Nanobody design against a polyhydroxyalkanoic acid system protein

The target is the putative polyhydroxyalkanoic acid system protein (PHA_gran_rgn) from Hyphomicrobiales, possibly one domain of it.

Target sequence: MSKPIIIVIPHQLGRAEAGRRLKSGLAGIETTLRDKLPILEQTWTEDHLEFRIRLFGYATGGSIDVEDDAVRLLVQLPWPLAVLASKATALIQKQGRTMLEKK

Starting nanobody, numbered sequentially along its chain: EVQLVESGGGLVQPGGSLRLSCAASGYTGPPAIMGWYRQAPGKGREFVAAILVSGSTNYADSVKGRFTISRDNSKNTVYLQMNSLRAEDTAVYYCAAMPDDRPIIIYWGQGTQVTVSS

Predicted complex (target, then binder):
């Protein structure tokens, strides 16, 4: 499948706090996965992240946009990995919802 | 708990062959992806080959035509047939698996040493 997977995670934190939490969460994930899932590129521009990773030899990537009331994740999946799309979407939505919960 | 156990490593002359095996346990069904990575001394872990539960395969360019990955889903086992081995193939080979029910999470074996002596 050549189309991106779009994941929208609503929040009530406002753009600045949601961005802060996301940057902190991603830093922790990168440290944990550094040697096992090398990040090829990660570039923040204000409230937009571009990323690329390699998974089992497949290059994939996407973007994250932080908005006032939602975080929008766009992930490109190479066709052979499309079988993982629904479960990966559900996991990302669950983890993102937890990360962005107003406390 | 998911466990991956590699076997089949060893010492071989250049041009020789080895067959690696990796058995996965603790899964309730076949993993969505199984594959092999390798790590040579002083280097990072490098992708070698992968096979999806569908049978689709992917290979690093450096091993295409020489290595063949296969899987036996009834045994949750992945195999790597390594032919025409070269000194640069010397590494610890790690089995890796991604479960179907926990995508993005990768489980790793302890590794098996492959040494190709010139």
């Amino acid at each position: 499948m050549s189309k991106p997977i779009i994941i929208v995670i609503p929040h009530q934190l406002g753009r600045a706090e949601a961005g802060r939490r996301l940057k902190s969460g991603l830093a922790g994930i990168e440290t944990t996965l550094r040697d096992k899932l090398p990040i090829l590129e990660q570039t923040w521009t204000e409230d937009h992240l571009e990323f690329r990773i390699r998974l089992f030899g497949y290059a994939t990537g996407g973007s994250i946009d932080v908005e006032d009331d939602a975080v929008r994740l766009l992930v490109q999946l190479p066709w052979p990995l499309a079988v993982l799309a629904s479960k990966a979407t559900a996991l990302i939505q669950k983890q993102g919802r937890t990360m962005l919960e107003k406390k | 708990e998911v466990q991956l156990v590699e076997s089949g490593g060893g010492l071989v002359q250049p041009g020789g062959s080895l067959r690696l095996s990796c058995a996965a346990s603790g899964y309730t069904g076949p993993p969505a992806i199984m594959g092999w990575y390798r790590q040579a001394p002083g280097k990072g872990r490098e992708f070698v080959a992968a096979i999806l539960v569908s049978g689709s395969t992917n290979y690093a360019d450096s091993v295409k035509g020489r290595f063949t990955i296969s899987r036996d889903n009834s045994k949750n086992t992945v195999y790597l047939q390594m032919n025409s081995l070269r000194a640069e193939d010397t590494a610890v080979y790690y089995c890796a698996a991604m479960p179907d029910d926990r995508p993005i999470i990768i489980y790793w074996g302890q590794g098996t040493q492959v040494t190709v002596s010139s």

All structures and outcomes here come from computation, and none has been measured by experiment.

1. Problem: Explain whether the nanobody variant L52→D, N58→V, D100→T, D101→Y is predicted to gain or lose affinity relative to its parent, the best design so far. Solution: It loses a great deal of predicted affinity and has no reliable pose. In the parent, L52 rests on target P80, N58 hydrogen-bonds to the backbone of target F56 and G57, and D100 forms a salt bridge with target K87. Valine and threonine cannot reproduce those polar interactions, though no single replacement can be blamed.

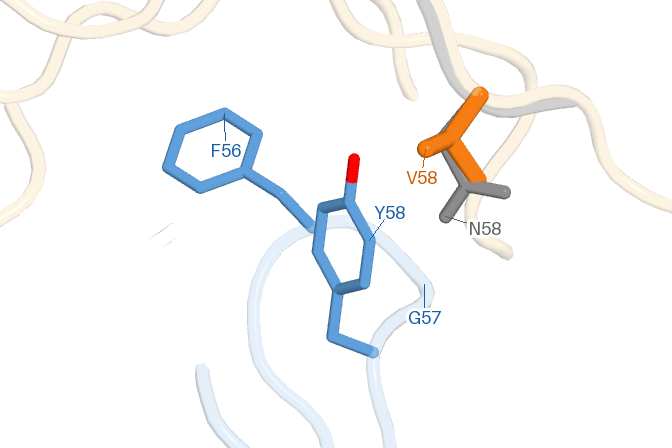
N58→V overlaid on the parent's pose near target F56, G57 and Y58, with the old side chain gray, the new one orange and target residues blue. Here and below, any dashes link polar atoms that lie close in one sampled model; the text counts only contacts that most of the models share.

2. Problem: True or false: L52→I, T57→A, N58→L and I106→V together change predicted binding very little. Solution: False; predicted binding deteriorates sharply, and the pose is uncertain. I106, in CDR3, lies against target L55 and F56, and valine shortens its reach. Leucine resembles N58 in shape but lacks its hydrogen-bonding amide, another possible cause.

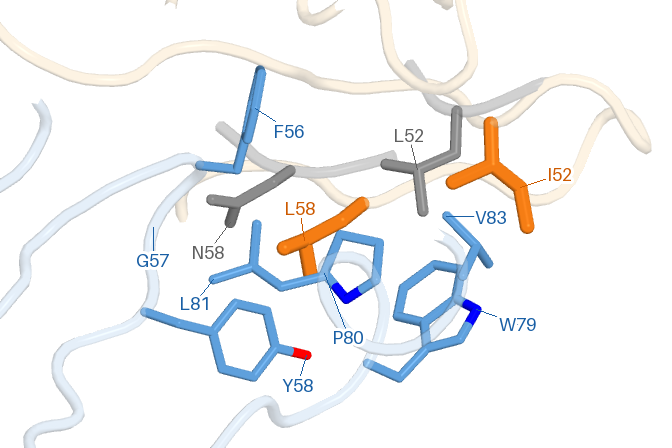
N58→L and L52→I beside target F56, G57, Y58 and P80.

3. Problem: After I33→F and M98→W, is the nanobody expected to bind more or less avidly? Solution: Far less avidly, it seems, with no dependable pose. I33 in CDR1 and M98 in CDR3 both touch target F56, as do the nanobody's Y37, F47, A50, A96 and I106. Larger rings may crowd this pocket.

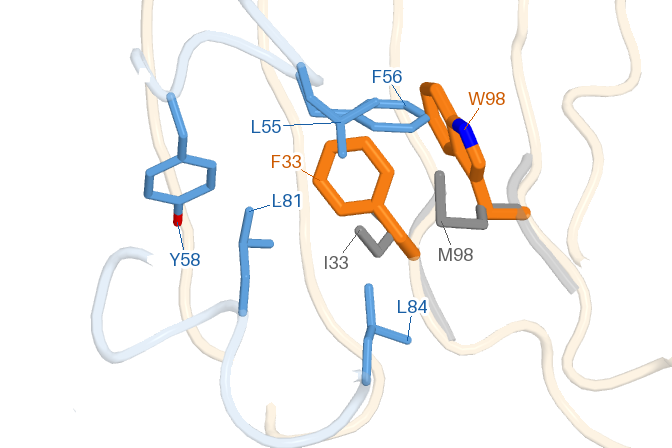
M98→W and I33→F overlaid on the parent's pose near target L55, F56 and L84.

4. Problem: Tighter or looser predicted binding after A50→G, L52→S, N58→K and A96→Y? Solution: Much looser, and the model cannot place the variant with confidence. Both alanines line the pocket for target F56, so glycine may leave a gap while tyrosine overfills it. The CDR2 contacts of L52 and N58 are also at risk, leaving the cause unresolved.

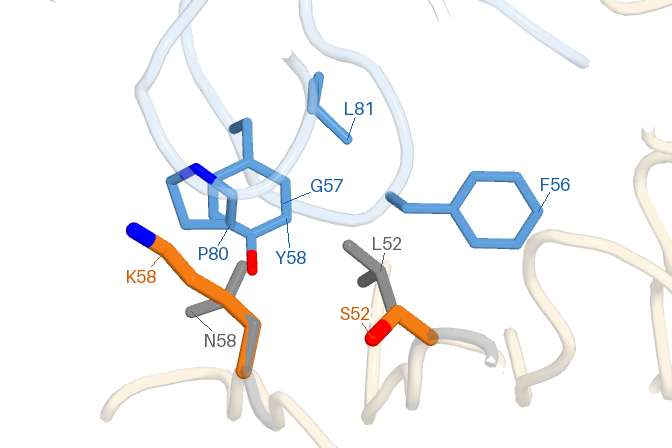
N58→K and L52→S overlaid on the parent's pose near target F56, G57, Y58 and P80.

5. Problem: Explain whether S56→N gains or loses predicted affinity. Solution: Neither; predicted affinity is about conserved, and the parent is kept. The nanobody's S56, in CDR2, has no lasting contact, and asparagine only grazes target Y58, W79 and P80, suggesting a peripheral position. Framework W108 loses its contact with target K36 at no evident cost.

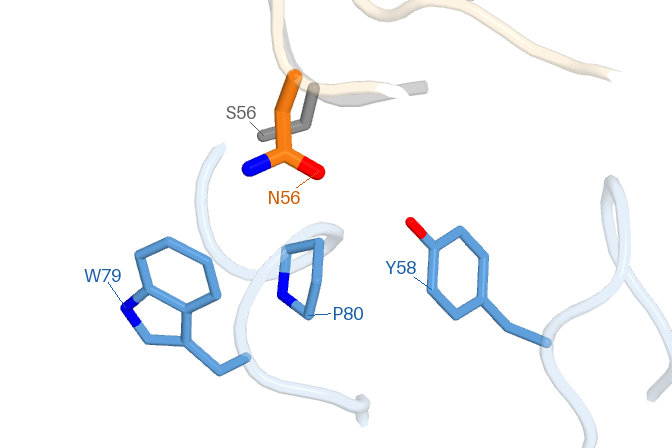
S56→N beside target Y58, W79 and P80.

6. Problem: True or false: L52→Y with D100→G changes predicted binding very little. Solution: False; predicted binding deteriorates greatly, without a trustworthy pose. Glycine removes the charge that pairs with target K87, and tyrosine alters the side chain facing target P80. Either could be responsible.

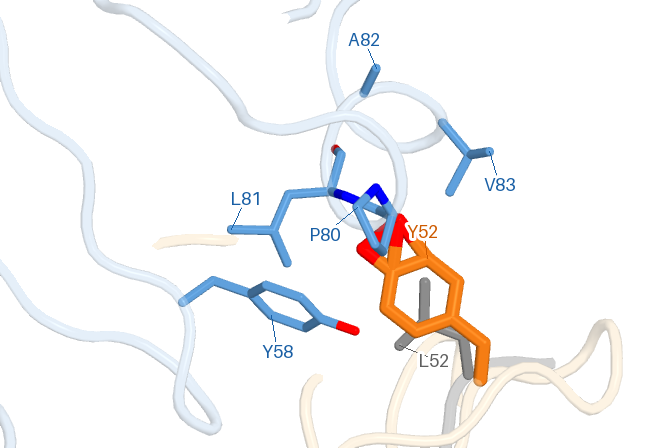
L52→Y beside target Y58, P80, L81 and V83.

7. Problem: After A32→D and N58→F, is the nanobody expected to bind more or less avidly? Solution: Much less avidly, it seems, and no pose is convincing. A32, in CDR1, meets target L84, a hydrophobic neighbor that probably suits a charge poorly. Phenylalanine also lacks the amide with which N58 bonds to the target backbone.

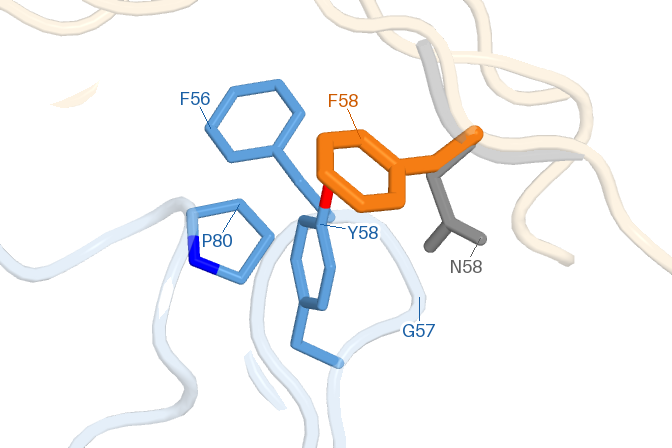
N58→F overlaid on the parent's pose near target F56, G57 and Y58.

8. Problem: Tighter or looser predicted binding after L52→S, N58→G, P103→R and I104→V? Solution: Far looser, with no reliable placement. In the parent, P103 and I104 of CDR3 lie along a target helix, covering K87, A88, L91 and I92. Arginine may repel target K87, while the other replacements all shrink contacting side chains. Their effects cannot be separated.

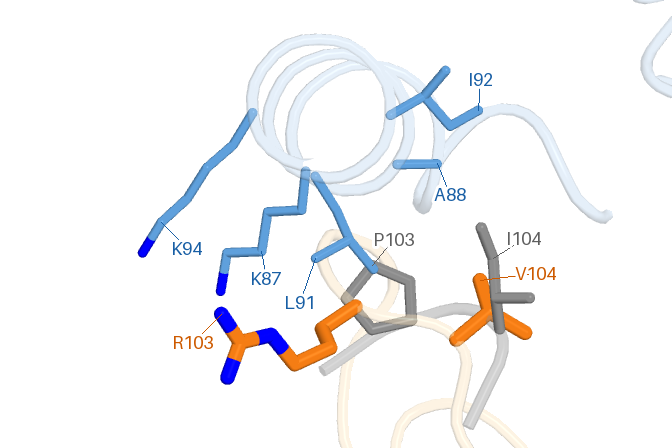
I104→V and P103→R overlaid on the parent's pose near target K87, A88, L91 and I92.

9. Problem: Explain whether D100→R with D101→G gains or loses predicted affinity. Solution: It loses predicted affinity. The salt bridge to target K87 disappears, and R100 only brushes that lysine, as position 101 does before and after. P103 also leaves target K87 and A88, and W108 leaves target K36. Removing both acids and adding a positive charge plausibly loosens CDR3 from the helix.

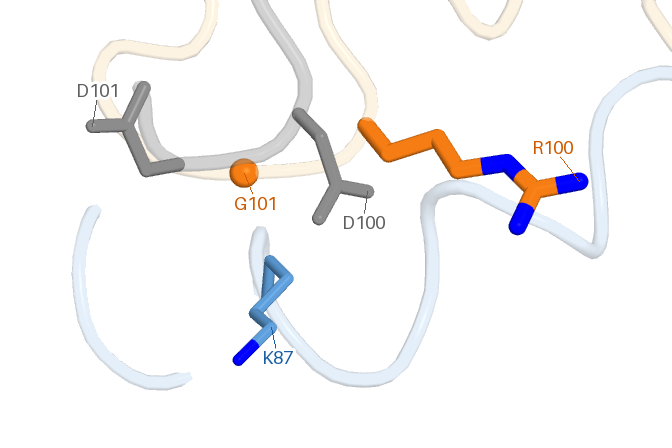
D100→R and D101→G beside target K87.

10. Problem: True or false: I104→F changes predicted binding very little. Solution: False; predicted binding improves, and this variant becomes the parent. Isoleucine contacts target L91 and I92, whereas phenylalanine reaches a hydrophobic patch formed by target P38, I53, L55 and L77, which appears to suit a broad ring. Its neighbors gain contacts too: I105 meets target K36, I106 forms a backbone-to-backbone hydrogen bond with that lysine, and W108 trades its K36 contact for a hydrogen bond to the backbone of target D35.

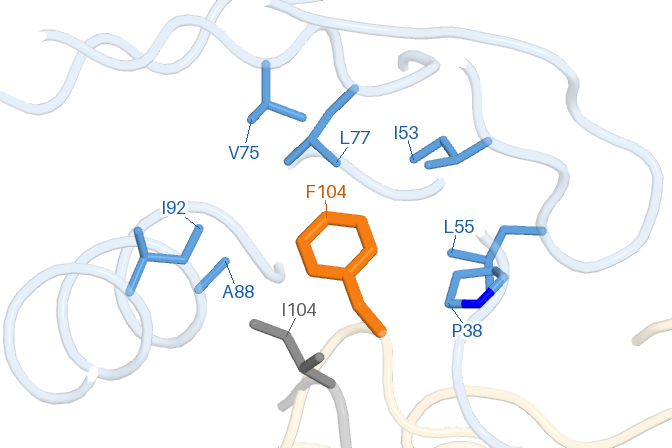
I104→F among target P38, I53, L55, L77 and I92.

11. Problem: After A97→Q and I106→A, is the nanobody expected to bind more or less avidly? Solution: Less avidly, it seems. Position 97 only skims target F56 either way. A106, however, loses the backbone bond to target K36 and the packing against target P38, L55 and F56. F104 also leaves target P38, and I105 leaves target K36, so the shortened side chain is the likelier cause.

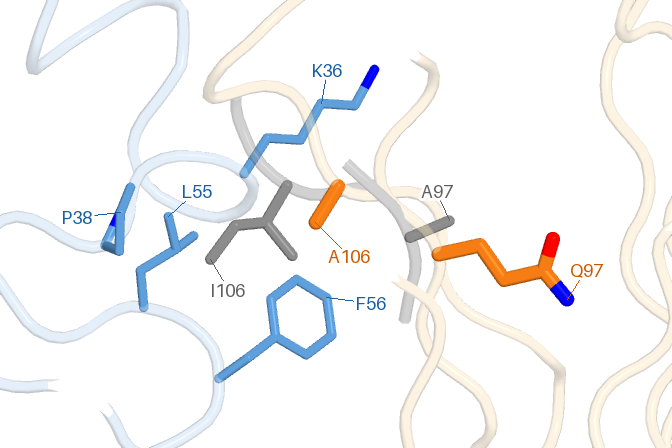
I106→A and A97→Q near target K36, P38, L55 and F56.

12. Problem: Tighter or looser predicted binding after G35→T? Solution: Much looser, and the pose becomes uncertain. The nanobody's G35, in CDR1, makes only faint contact with target F56. Glycine probably serves by leaving room for the ring, and a branched side chain would intrude on that space.

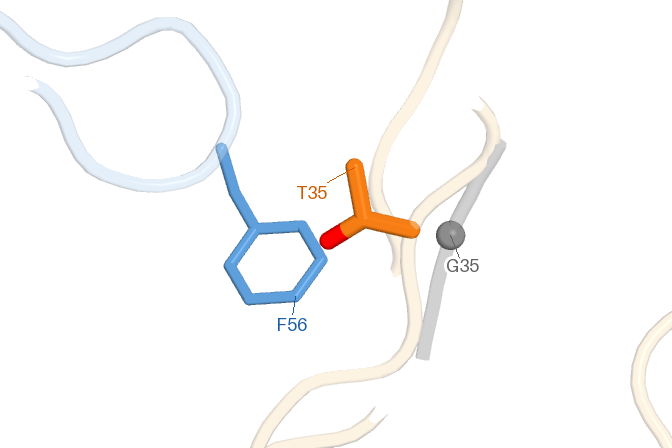
G35→T overlaid on the parent's pose near target F56.

13. Problem: Explain whether I106→A alone gains or loses predicted affinity. Solution: It loses predicted affinity, so this replacement is harmful even without A97→Q. Alanine keeps contact with target F56 but loses target P38, L55 and the backbone bond to K36. F104 again leaves target P38, and L52 leaves target L81. A longer side chain may help hold the CDR3 backbone in bonding position.

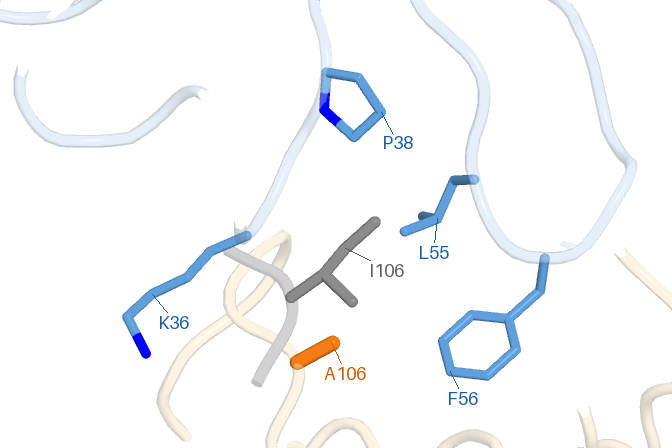
I106→A beside target K36, P38, L55 and F56.

14. Problem: True or false: N58→I, M98→W, R102→W and Y107→Q together change predicted binding very little. Solution: False; predicted binding deteriorates severely, with no dependable pose. Isoleucine cannot make N58's hydrogen bond to target F56, and tryptophan may be too bulky where M98 fits against target L55, F56 and L84. Y107's contact with target K36 is also at stake, whereas R102 has no consistent contact to lose. No cause is isolated.

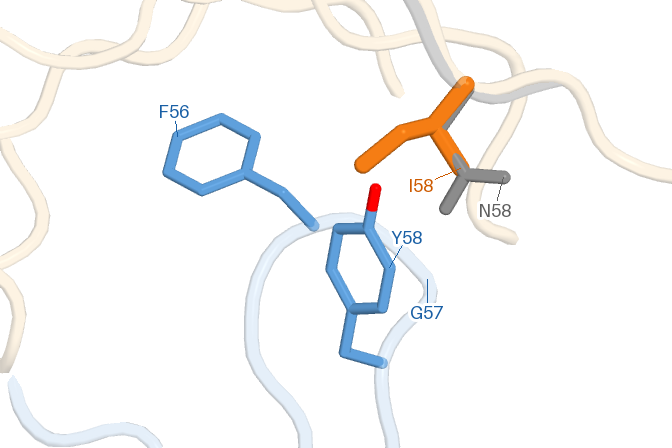
N58→I overlaid on the parent's pose near target F56, G57 and Y58.

15. Problem: After I106→Q and Y107→D, is the nanobody expected to bind more or less avidly? Solution: More avidly, it seems, and both replacements enter the parent. Unlike alanine, glutamine preserves the backbone bond to target K36 and the packing on target P38 and L55, and it exchanges contact with target F56 for packing on K36. Where Y107 simply leans on that lysine, D107 forms a salt bridge. The charge pairing is a plausible source of the gain, but neither replacement is tested alone.

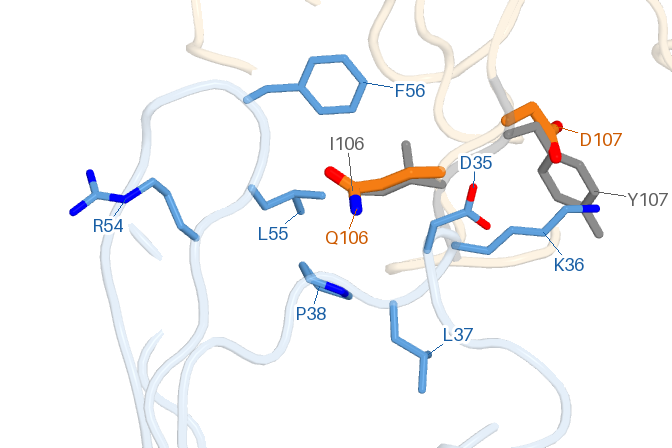
I106→Q and Y107→D near target K36, P38, L55 and F56.

16. Problem: Tighter or looser predicted binding after A32→P, L52→W, D100→E and R102→L? Solution: Tighter, and all four are carried forward. L52 covers target P80 and L81, while W52 extends to target V83, L84 and Y58 and also hydrogen-bonds to Y58. E100 maintains the salt bridge with target K87. P32, like alanine, only grazes target L84, and L102 lightly touches target L91, which P103 now packs against. The broad tryptophan ring seems the likeliest contributor, although the credit cannot be divided.

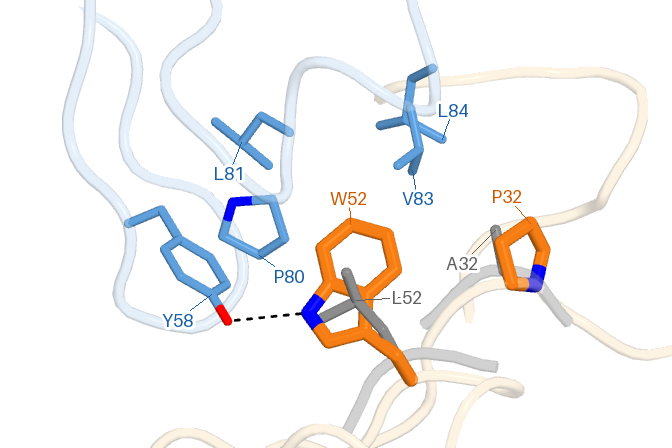
L52→W and A32→P near target Y58, P80, L81, V83 and L84.

17. Problem: Explain whether G35→Y gains or loses predicted affinity. Solution: It loses much of its predicted affinity and has no credible pose, so the parent is kept. Both threonine and tyrosine are now disfavored here, supporting the inference that target F56 needs the space glycine leaves.

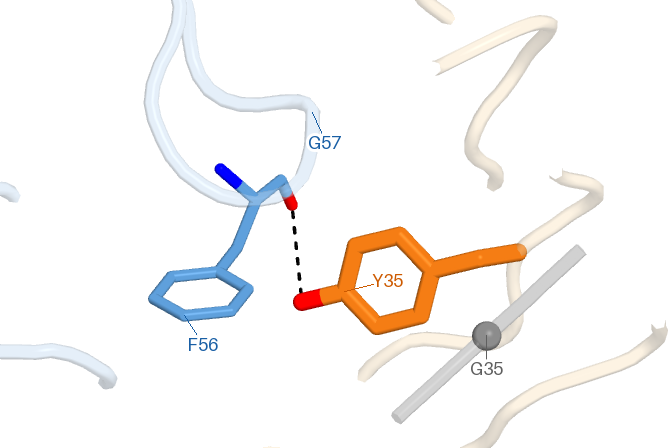
G35→Y overlaid on the parent's pose near target F56 and G57.

The best design overall comes from trial 16 and carries A32→P, L52→W, D100→E, R102→L, I104→F, I106→Q and Y107→D. It is predicted to bind far better than the starting nanobody, with a confidently modelled interface.

Final sequence: EVQLVESGGGLVQPGGSLRLSCAASGYTGPPPIMGWYRQAPGKGREFVAAIWVSGSTNYADSVKGRFTISRDNSKNTVYLQMNSLRAEDTAVYYCAAMPEDLPFIQDWGQGTQVTVSS

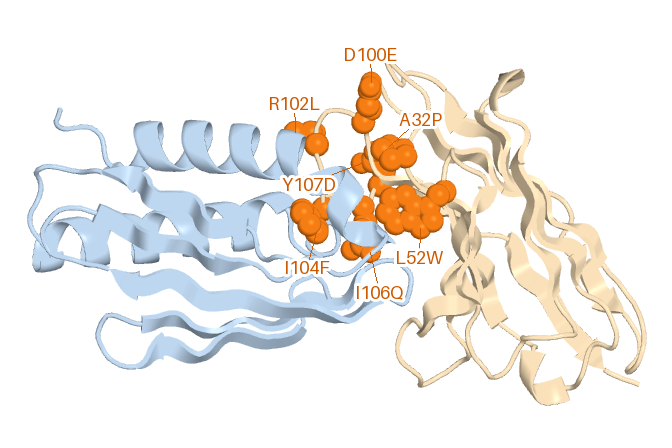
The whole final complex, with the target pale blue, the nanobody pale orange and side chains that differ from the start shown as orange spheres.

The predictions favor a snug pocket for target F56, lined by the nanobody's I33, Y37, F47, A50 and A96, with glycine at 35 leaving room. Nanobody Y37 and N58 supply hydrogen bonds to that phenylalanine's backbone. Away from the pocket, large rings are favored: phenylalanine at 104 against target P38, L55, L77 and A88, and tryptophan at 52 across target Y58 and the helix from P80 to L84. The best design pairs acids at 100 and 107 with target K87 and K36, respectively. Position 106 appears to need enough length to reach target P38 and L55, but it can be polar.

The predictions argue against adding a side chain at 35, shortening 106 to alanine, or stripping the acids from 100 and 101. Replacing N58 and enlarging the pocket lining or the neighboring M98 also look unfavorable, although those changes are only tested alongside others.